Student: The target is small ribosomal subunit protein uS8: MYVIDPIADMLTRIRNANNARHEIVDIPASKMKKAIAQILLEEGFIKDYEIIDDGKNGIIRIRLKYGPNKERAITGLKRISKPGRRVYAGKDELPRVLGGLGIAIISTSKGIMTDKKARKEGVGGEVLCYVW

The starting nanobody, numbered sequentially along its chain, is: QVQLVESGGGLVQAGGSLRLSCAASGFTLSDLFMYWYRQAPGKEREWVAAIRSGLLIKRYADSVKGRFTISRDNAKNTVYLQMNSLKPEDTAVYYCNVAEIRGFEIIKQYWGQGTQVTVSA

Co-folded model of the target and the binder:
């Protein structure tokens, strides 16, 4: 199946599984999506993830994170930059989500990173999405 | 109606510890985010730490990461900031803040009166 916006597809799969309180969500793997999953893990939004070899490009299996009252660790996700309508931010105009409780994921010349790390590295880039 | 009362500030030597408390009343927990900010003399107020309800997500400013721990006691409707390995640079008035959000935006904030923390060399 041809997916026009693979990042939007990833975010939609996560949102749907998260709203349904599913334990896991499977996402067709890519280098960019793996980098996003790693950031979600490091920032505490997911429990863990693993790569499953399916004989093709692989599957990212994300284990979603919930609190004792079934409170979701991820409250929302929003695709910002899209094919046909890209959004960029300079190093001095990087977005801040919920005063820092959320994150923006930025594609930079130094790799895919959070707004906080991009600010520390002194780089701007394409604003891929917000997570909070 | 919403009230935030900070306590636990004081004078401490460098390397010491303090625990700040913020007792909250007049709000519902479901849509509120809890923050600690600080303001040193002659500087702008800066974010220090944040916690969402349920303890799933905690965030810290780089300058305090590894030294400060934010926590919450839902039964007492109280947020804490444990400050260890204090430095003179941590000297500031510390403010408790509660934010109401909608989506990814803060729509309303409530502030406490602040509590002074002074760290001597």

Tutor: Every structure and outcome here is a model's prediction, with nothing measured in a lab.

Student: What does G54->N/F104->Y do for the nanobody?

Tutor: The model finds this variant more likely to bind, so it becomes the reference for further swaps. In CDR2, G54 only grazes target E71, whereas N54 packs against it and hydrogen-bonds to the backbone of target R72. In CDR3, Y104 keeps phenylalanine's place against target K78, Y130 and W132. Elsewhere, binder Y35 reaches target G99 and binder D62 gains a salt bridge to target K120, while binder R52 loses its bond to R72. Neither swap can be credited alone.

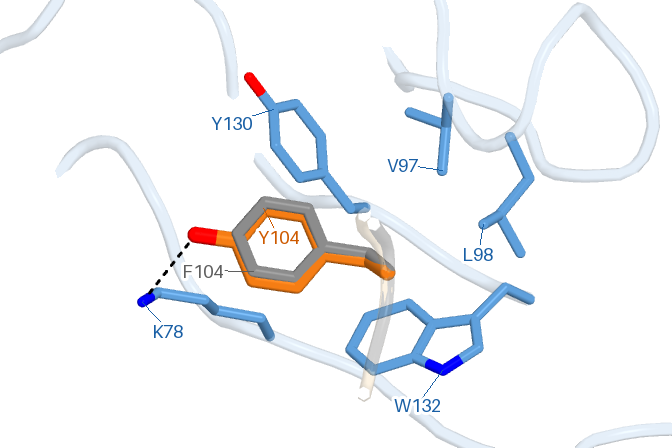
F104->Y, with the old side chain gray, the new one orange, and target residues including K78, Y130 and W132 blue. These views use one predicted model apiece and draw its polar contacts as dashes; the description keeps to bonds found in a majority of the models.

Student: How about Y35->F/R59->H?

Tutor: Binding becomes less likely, by the model. Lacking the hydroxyl, F35 in CDR1 loses the hydrogen bond to target L98's backbone. In CDR2, the shorter, mostly neutral H59 still contacts target L101 but gives up arginine's salt bridge to target E43. Either lost polar link could be responsible.

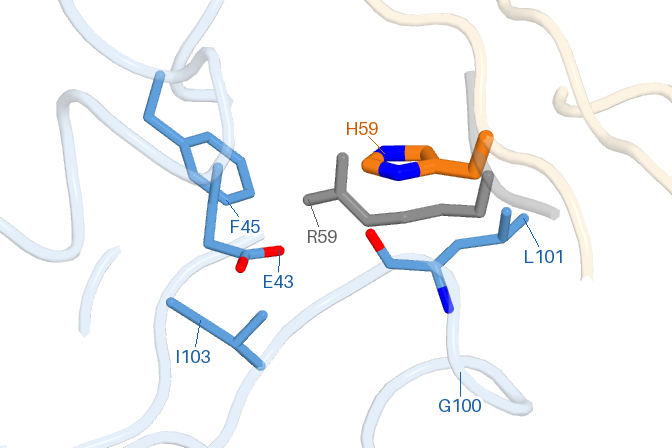
R59->H beside target E43, F45, G100 and L101.

Student: And F33->L/I51->L/N54->E/Y104->F?

Tutor: The predicted chance of binding is about the same, and the reference stays. Binder L33 covers target L98 and L101 as phenylalanine does, L51 remains peripheral, and F104 keeps tyrosine's partners. Binder E54 loses asparagine's contacts, perhaps repelled by target E71, yet the combination shows no clear cost.

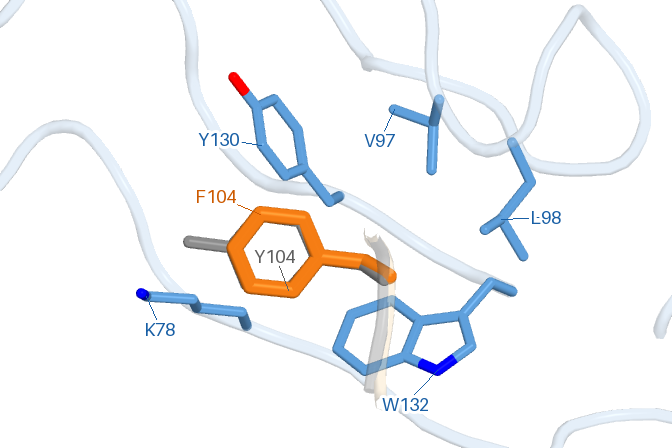
Y104->F with target K78, Y130 and W132.

Student: What happens with Y35->I/N54->R/I57->N/Y104->W?

Tutor: This variant is far less likely to bind, according to the model. Binder I35 loses tyrosine's hold on target L98, G99 and L101. Binder R54 stays against target E71 without the backbone bond to R72, and binder N57 trades packing on target F45 for a bond to A73's backbone. Since W104 keeps the same partners, I suspect the other swaps, though none is isolated.

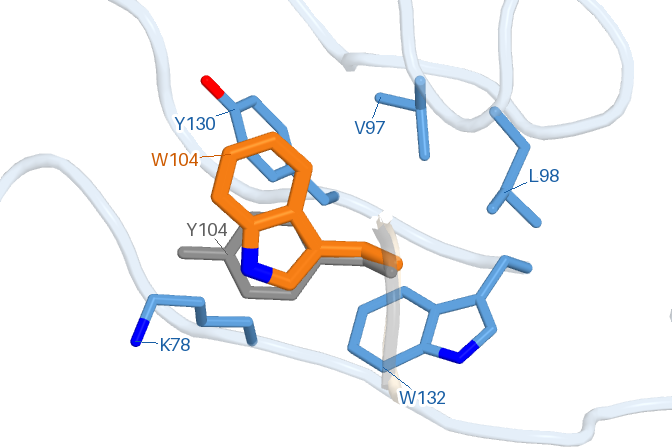
Y104->W near target K78, Y130 and W132.

Student: What about F33->Y alone?

Tutor: The model sees no real change, so the swap is not kept. Either ring at this CDR1 position lies against target L98 and L101, and the added hydroxyl finds no hydrogen-bond partner on the target. Covering those leucines with a nonpolar surface seems to be the job here.

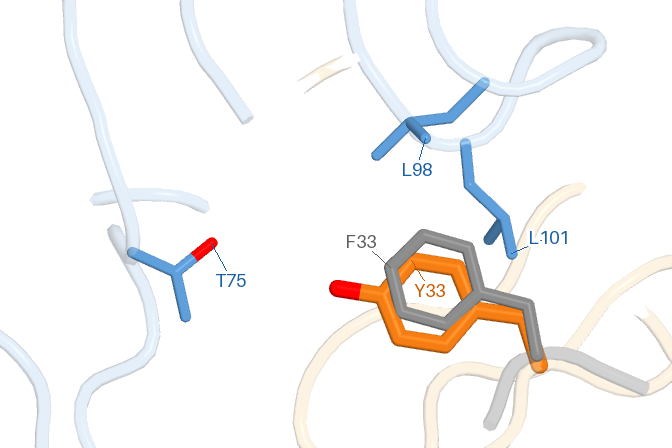
F33->Y with target T75, L98 and L101.

Student: How does R59->K fare?

Tutor: It is predicted to be about as likely to bind as the reference, which stays. Lysine loses the bond to target G100's backbone but keeps the salt bridge and backbone bond to target E43, along with the packing on L101. A long, positively charged side chain apparently supplies most of what matters.

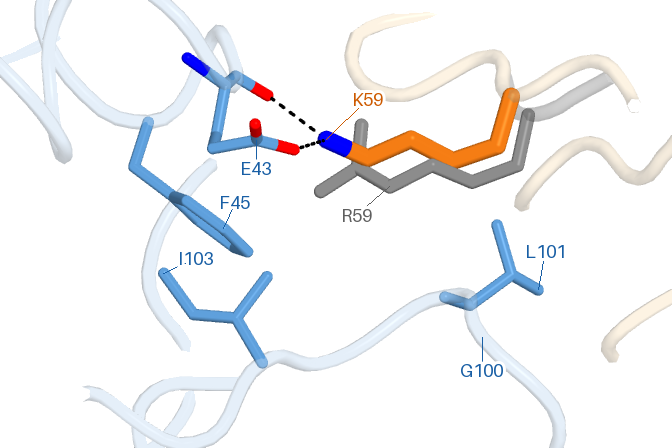
R59->K beside target E43, G100 and L101.

Student: What comes of Y35->V/A50->R/G103->I/Y104->E?

Tutor: By the model, binding is far less likely. The nanobody cannot be placed reliably, so there are no new contacts to interpret. In the reference, binder Y35 and the small A50 sit against target L101, binder G103 bonds through its backbone to target W132, and binder Y104 lies against Y130 and W132. Removing both rings while enlarging both small residues plausibly disrupts these patches together.

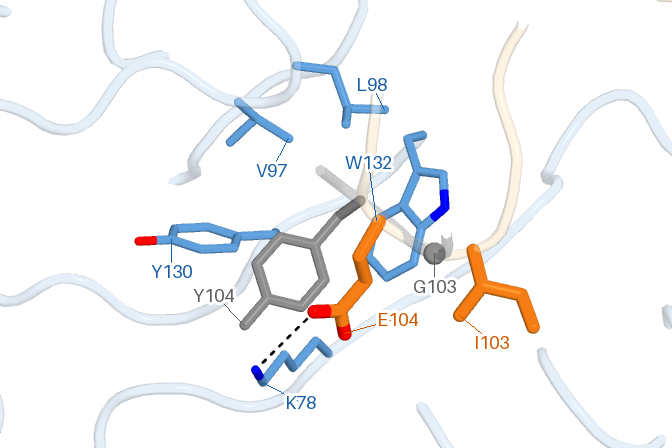
Y104->E and G103->I with target K78, L98, Y130 and W132.

Student: And L56->K?

Tutor: That lowers the modelled likelihood of binding. L56 in CDR2 rests on a target loop at Y66, G67 and A73, while lysine finds no lasting contact. Binder L55 picks up A73, but binder N54 loses its bond to target R72. This stretch seems to suit a branched hydrophobic side chain better than a flexible, charged one.

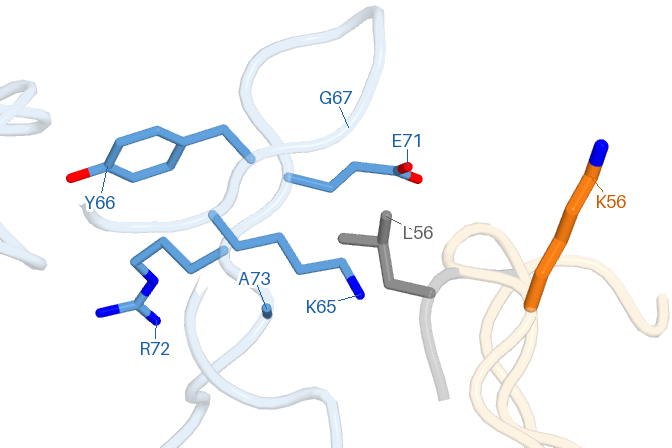
L56->K beside target Y66, G67, E71 and A73.

Student: What does I51->M do?

Tutor: It leaves the prediction essentially level and is not carried forward. Both side chains at this CDR2 position only brush target L101, so there is probably little to gain or lose by exchanging them.

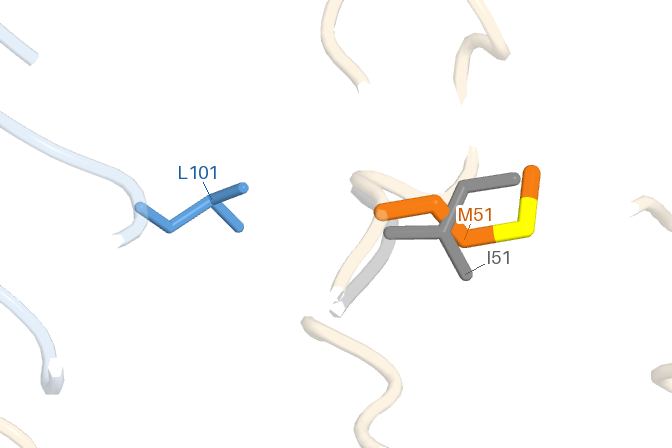
I51->M with target L101.

Student: What about Q109->R?

Tutor: The model rates it more likely to bind, and it becomes the reference. Q109 in CDR3 has no persistent contact with the target, and the longer arginine only just reaches target G99. So faint a contact does not explain the gain.

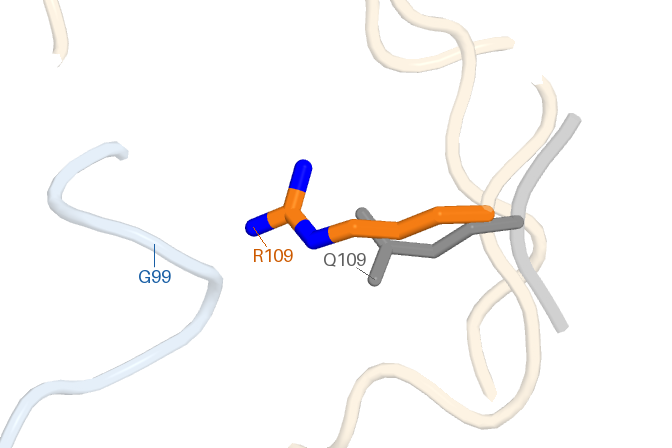
Q109->R with target G99.

Student: How does R52->N turn out?

Tutor: Binding is more likely in the prediction, and the swap is kept. R52 in CDR2 hydrogen-bonds to target T75 and lies against T75 and L101, whereas asparagine retains only L101. Meanwhile, binder I57 gains packing on L101 and binder R59 bonds to its backbone. The smaller residue may let its neighbours settle around that leucine.

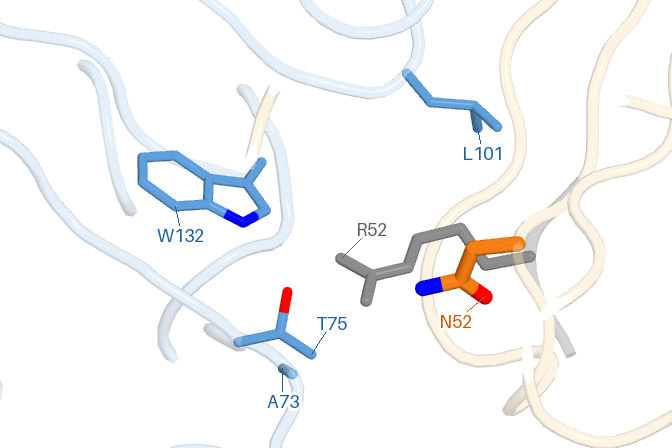
R52->N near target A73, T75 and L101.

Student: And L55->G/I101->A?

Tutor: This pair raises the predicted likelihood of binding and gives a new reference. Binder position 55 in CDR2 has no stable target contact before or after. In CDR3, binder A101 only skims target L98, which isoleucine packs against, and binder I57 loses its contact with target L101. The contacts do not account for the improvement.

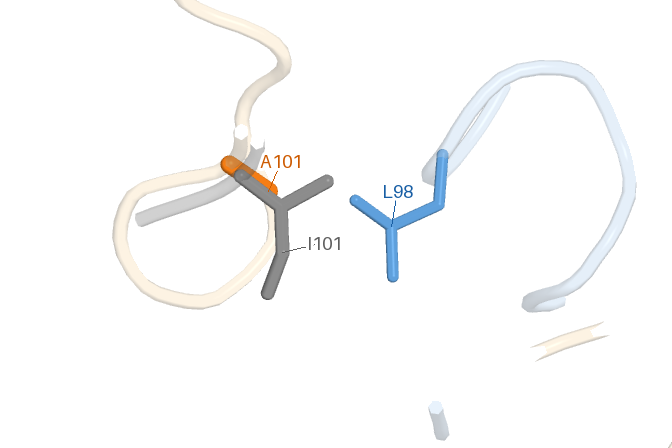
Binder I101->A with target L98.

Student: What is the effect of E105->I?

Tutor: The variant is neither more nor less likely to bind, by the model, so the reference stands. This CDR3 residue hardly meets target L98 whether it is acidic or hydrophobic, which suggests that it lies at the margin of the interface.

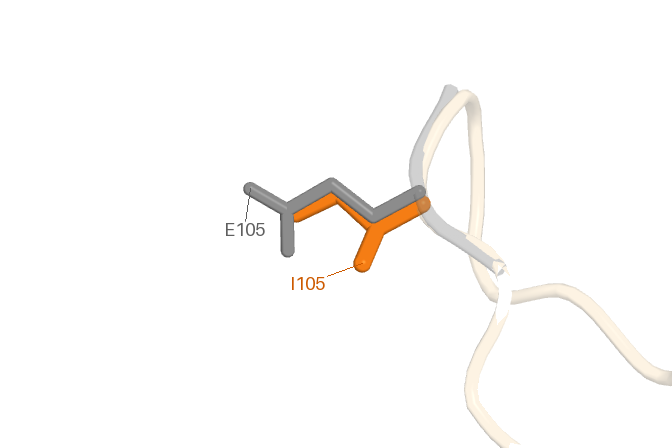
E105->I, with no target residue close enough to be drawn.

Student: How about F33->Y/Y35->K/I51->V/Y104->R?

Tutor: The model judges it less likely to bind. Binder positions 33 and 51 keep their contacts. Binder K35 bonds to target G99's backbone but loses tyrosine's packing and its bond to L98. Binder R104 still lies on target Y130 and W132, but brings a positive charge close to K78. Lost packing, repulsion or both could explain the decline.

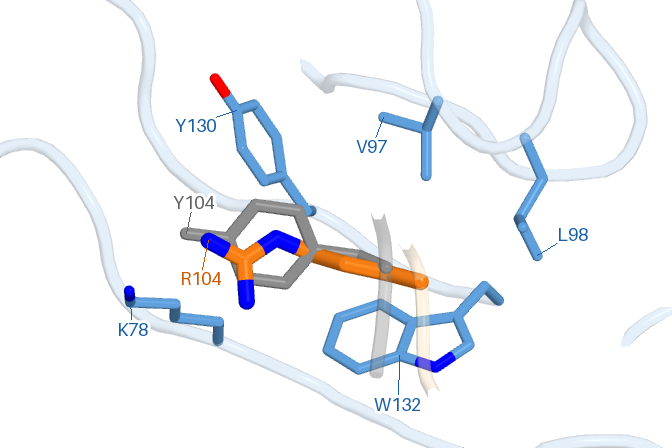
Y104->R beside target K78, Y130 and W132.

Student: What happens with R59->L?

Tutor: Predicted binding becomes less likely. Leucine packs against target G100 and L101, but its side chain can form neither the salt bridge to target E43 nor arginine's hydrogen bonds to the target backbone. With lysine tolerated and histidine part of a poorer variant, the likely requirement is a positive charge that reaches E43.

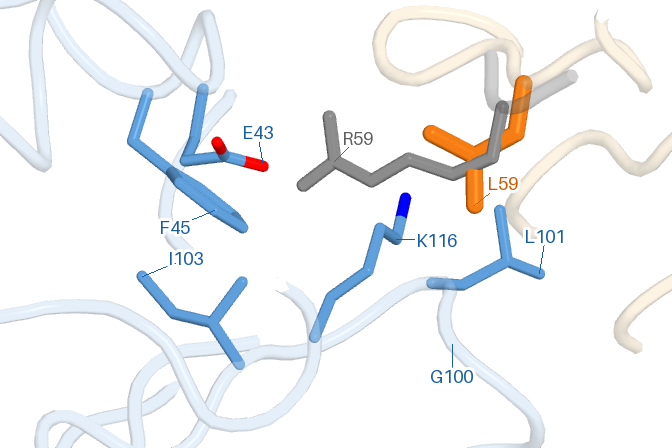
R59->L near target E43, G100 and L101.

Student: And F33->Y/M34->A/S53->P/E105->I?

Tutor: This variant is more likely to bind, by the model, and takes over as the reference. Binder Y33 stays on target L98 and L101, binder A34 gains a glancing contact with L101, P53 remains off the target, and I105 still only grazes L98. The contacts offer little explanation. F33->Y and E105->I each change little alone, which points toward M34->A, S53->P or the combination, perhaps acting through loop shape.

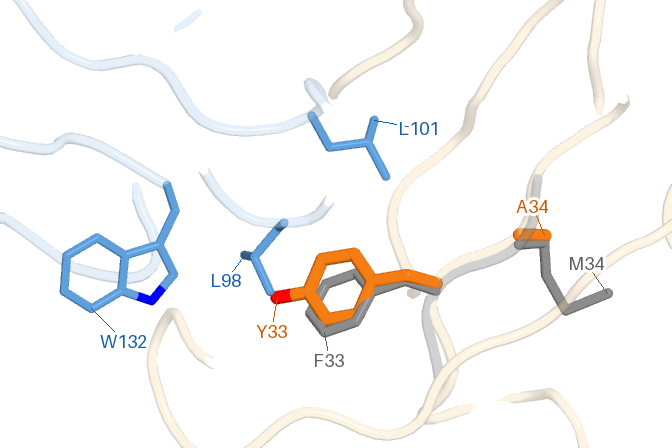
F33->Y and M34->A with target L98, L101 and W132.

Student: Which design comes out best overall?

Tutor: That one, which has a confidently predicted interface and is modelled as far more likely to bind than the start. It carries F33->Y/M34->A/R52->N/S53->P/G54->N/L55->G/I101->A/F104->Y/E105->I/Q109->R, giving: QVQLVESGGGLVQAGGSLRLSCAASGFTLSDLYAYWYRQAPGKEREWVAAINPNGLIKRYADSVKGRFTISRDNAKNTVYLQMNSLKPEDTAVYYCNVAEARGYIIIKRYWGQGTQVTVSA

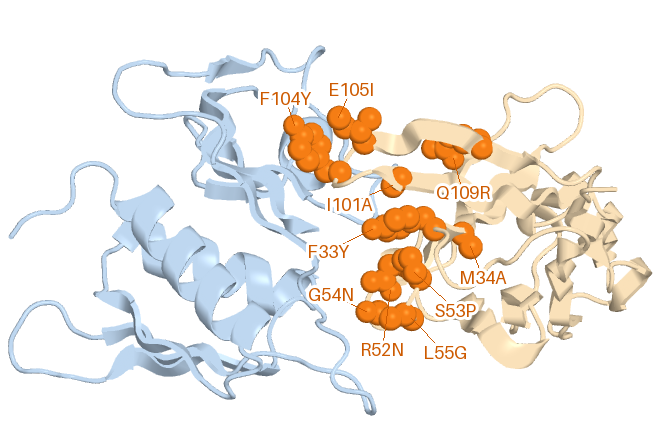
The final complex, with the target pale blue, the binder pale orange, and side chains that differ from the start as orange spheres.

Student: So what does this target want from a binder?

Tutor: The predictions favor covering target L98 and L101 while hydrogen-bonding to the backbone of their loop. Tyrosine at binder 35 does both, and every variant replacing it fares worse, although always alongside other swaps. Binder 33 takes phenylalanine or tyrosine, and apparently leucine. At binder 52, asparagine is preferred to arginine, and binder A50 and I106 complete the cover.

Around that centre, they favor a long positive side chain at binder 59 for target E43, leucine at binder 56 for the loop around target A73, and an aromatic ring at binder 104 for target K78, Y130 and W132. The final model also pairs binder N54 with target R72's backbone, binder I57 with target F45, binder G103 with target W132, and binder D62 with target K116 and K120, though no variant isolates their contributions.

The predictions argue against lysine at binder 56 and against losing the charge at 59. Less certainly, they disfavor a charged residue at 104 and bulk at 50 or 103. Some predicted gains come from the fringe of the interface, such as arginine at binder 109, so positions with little direct contact are also worth varying.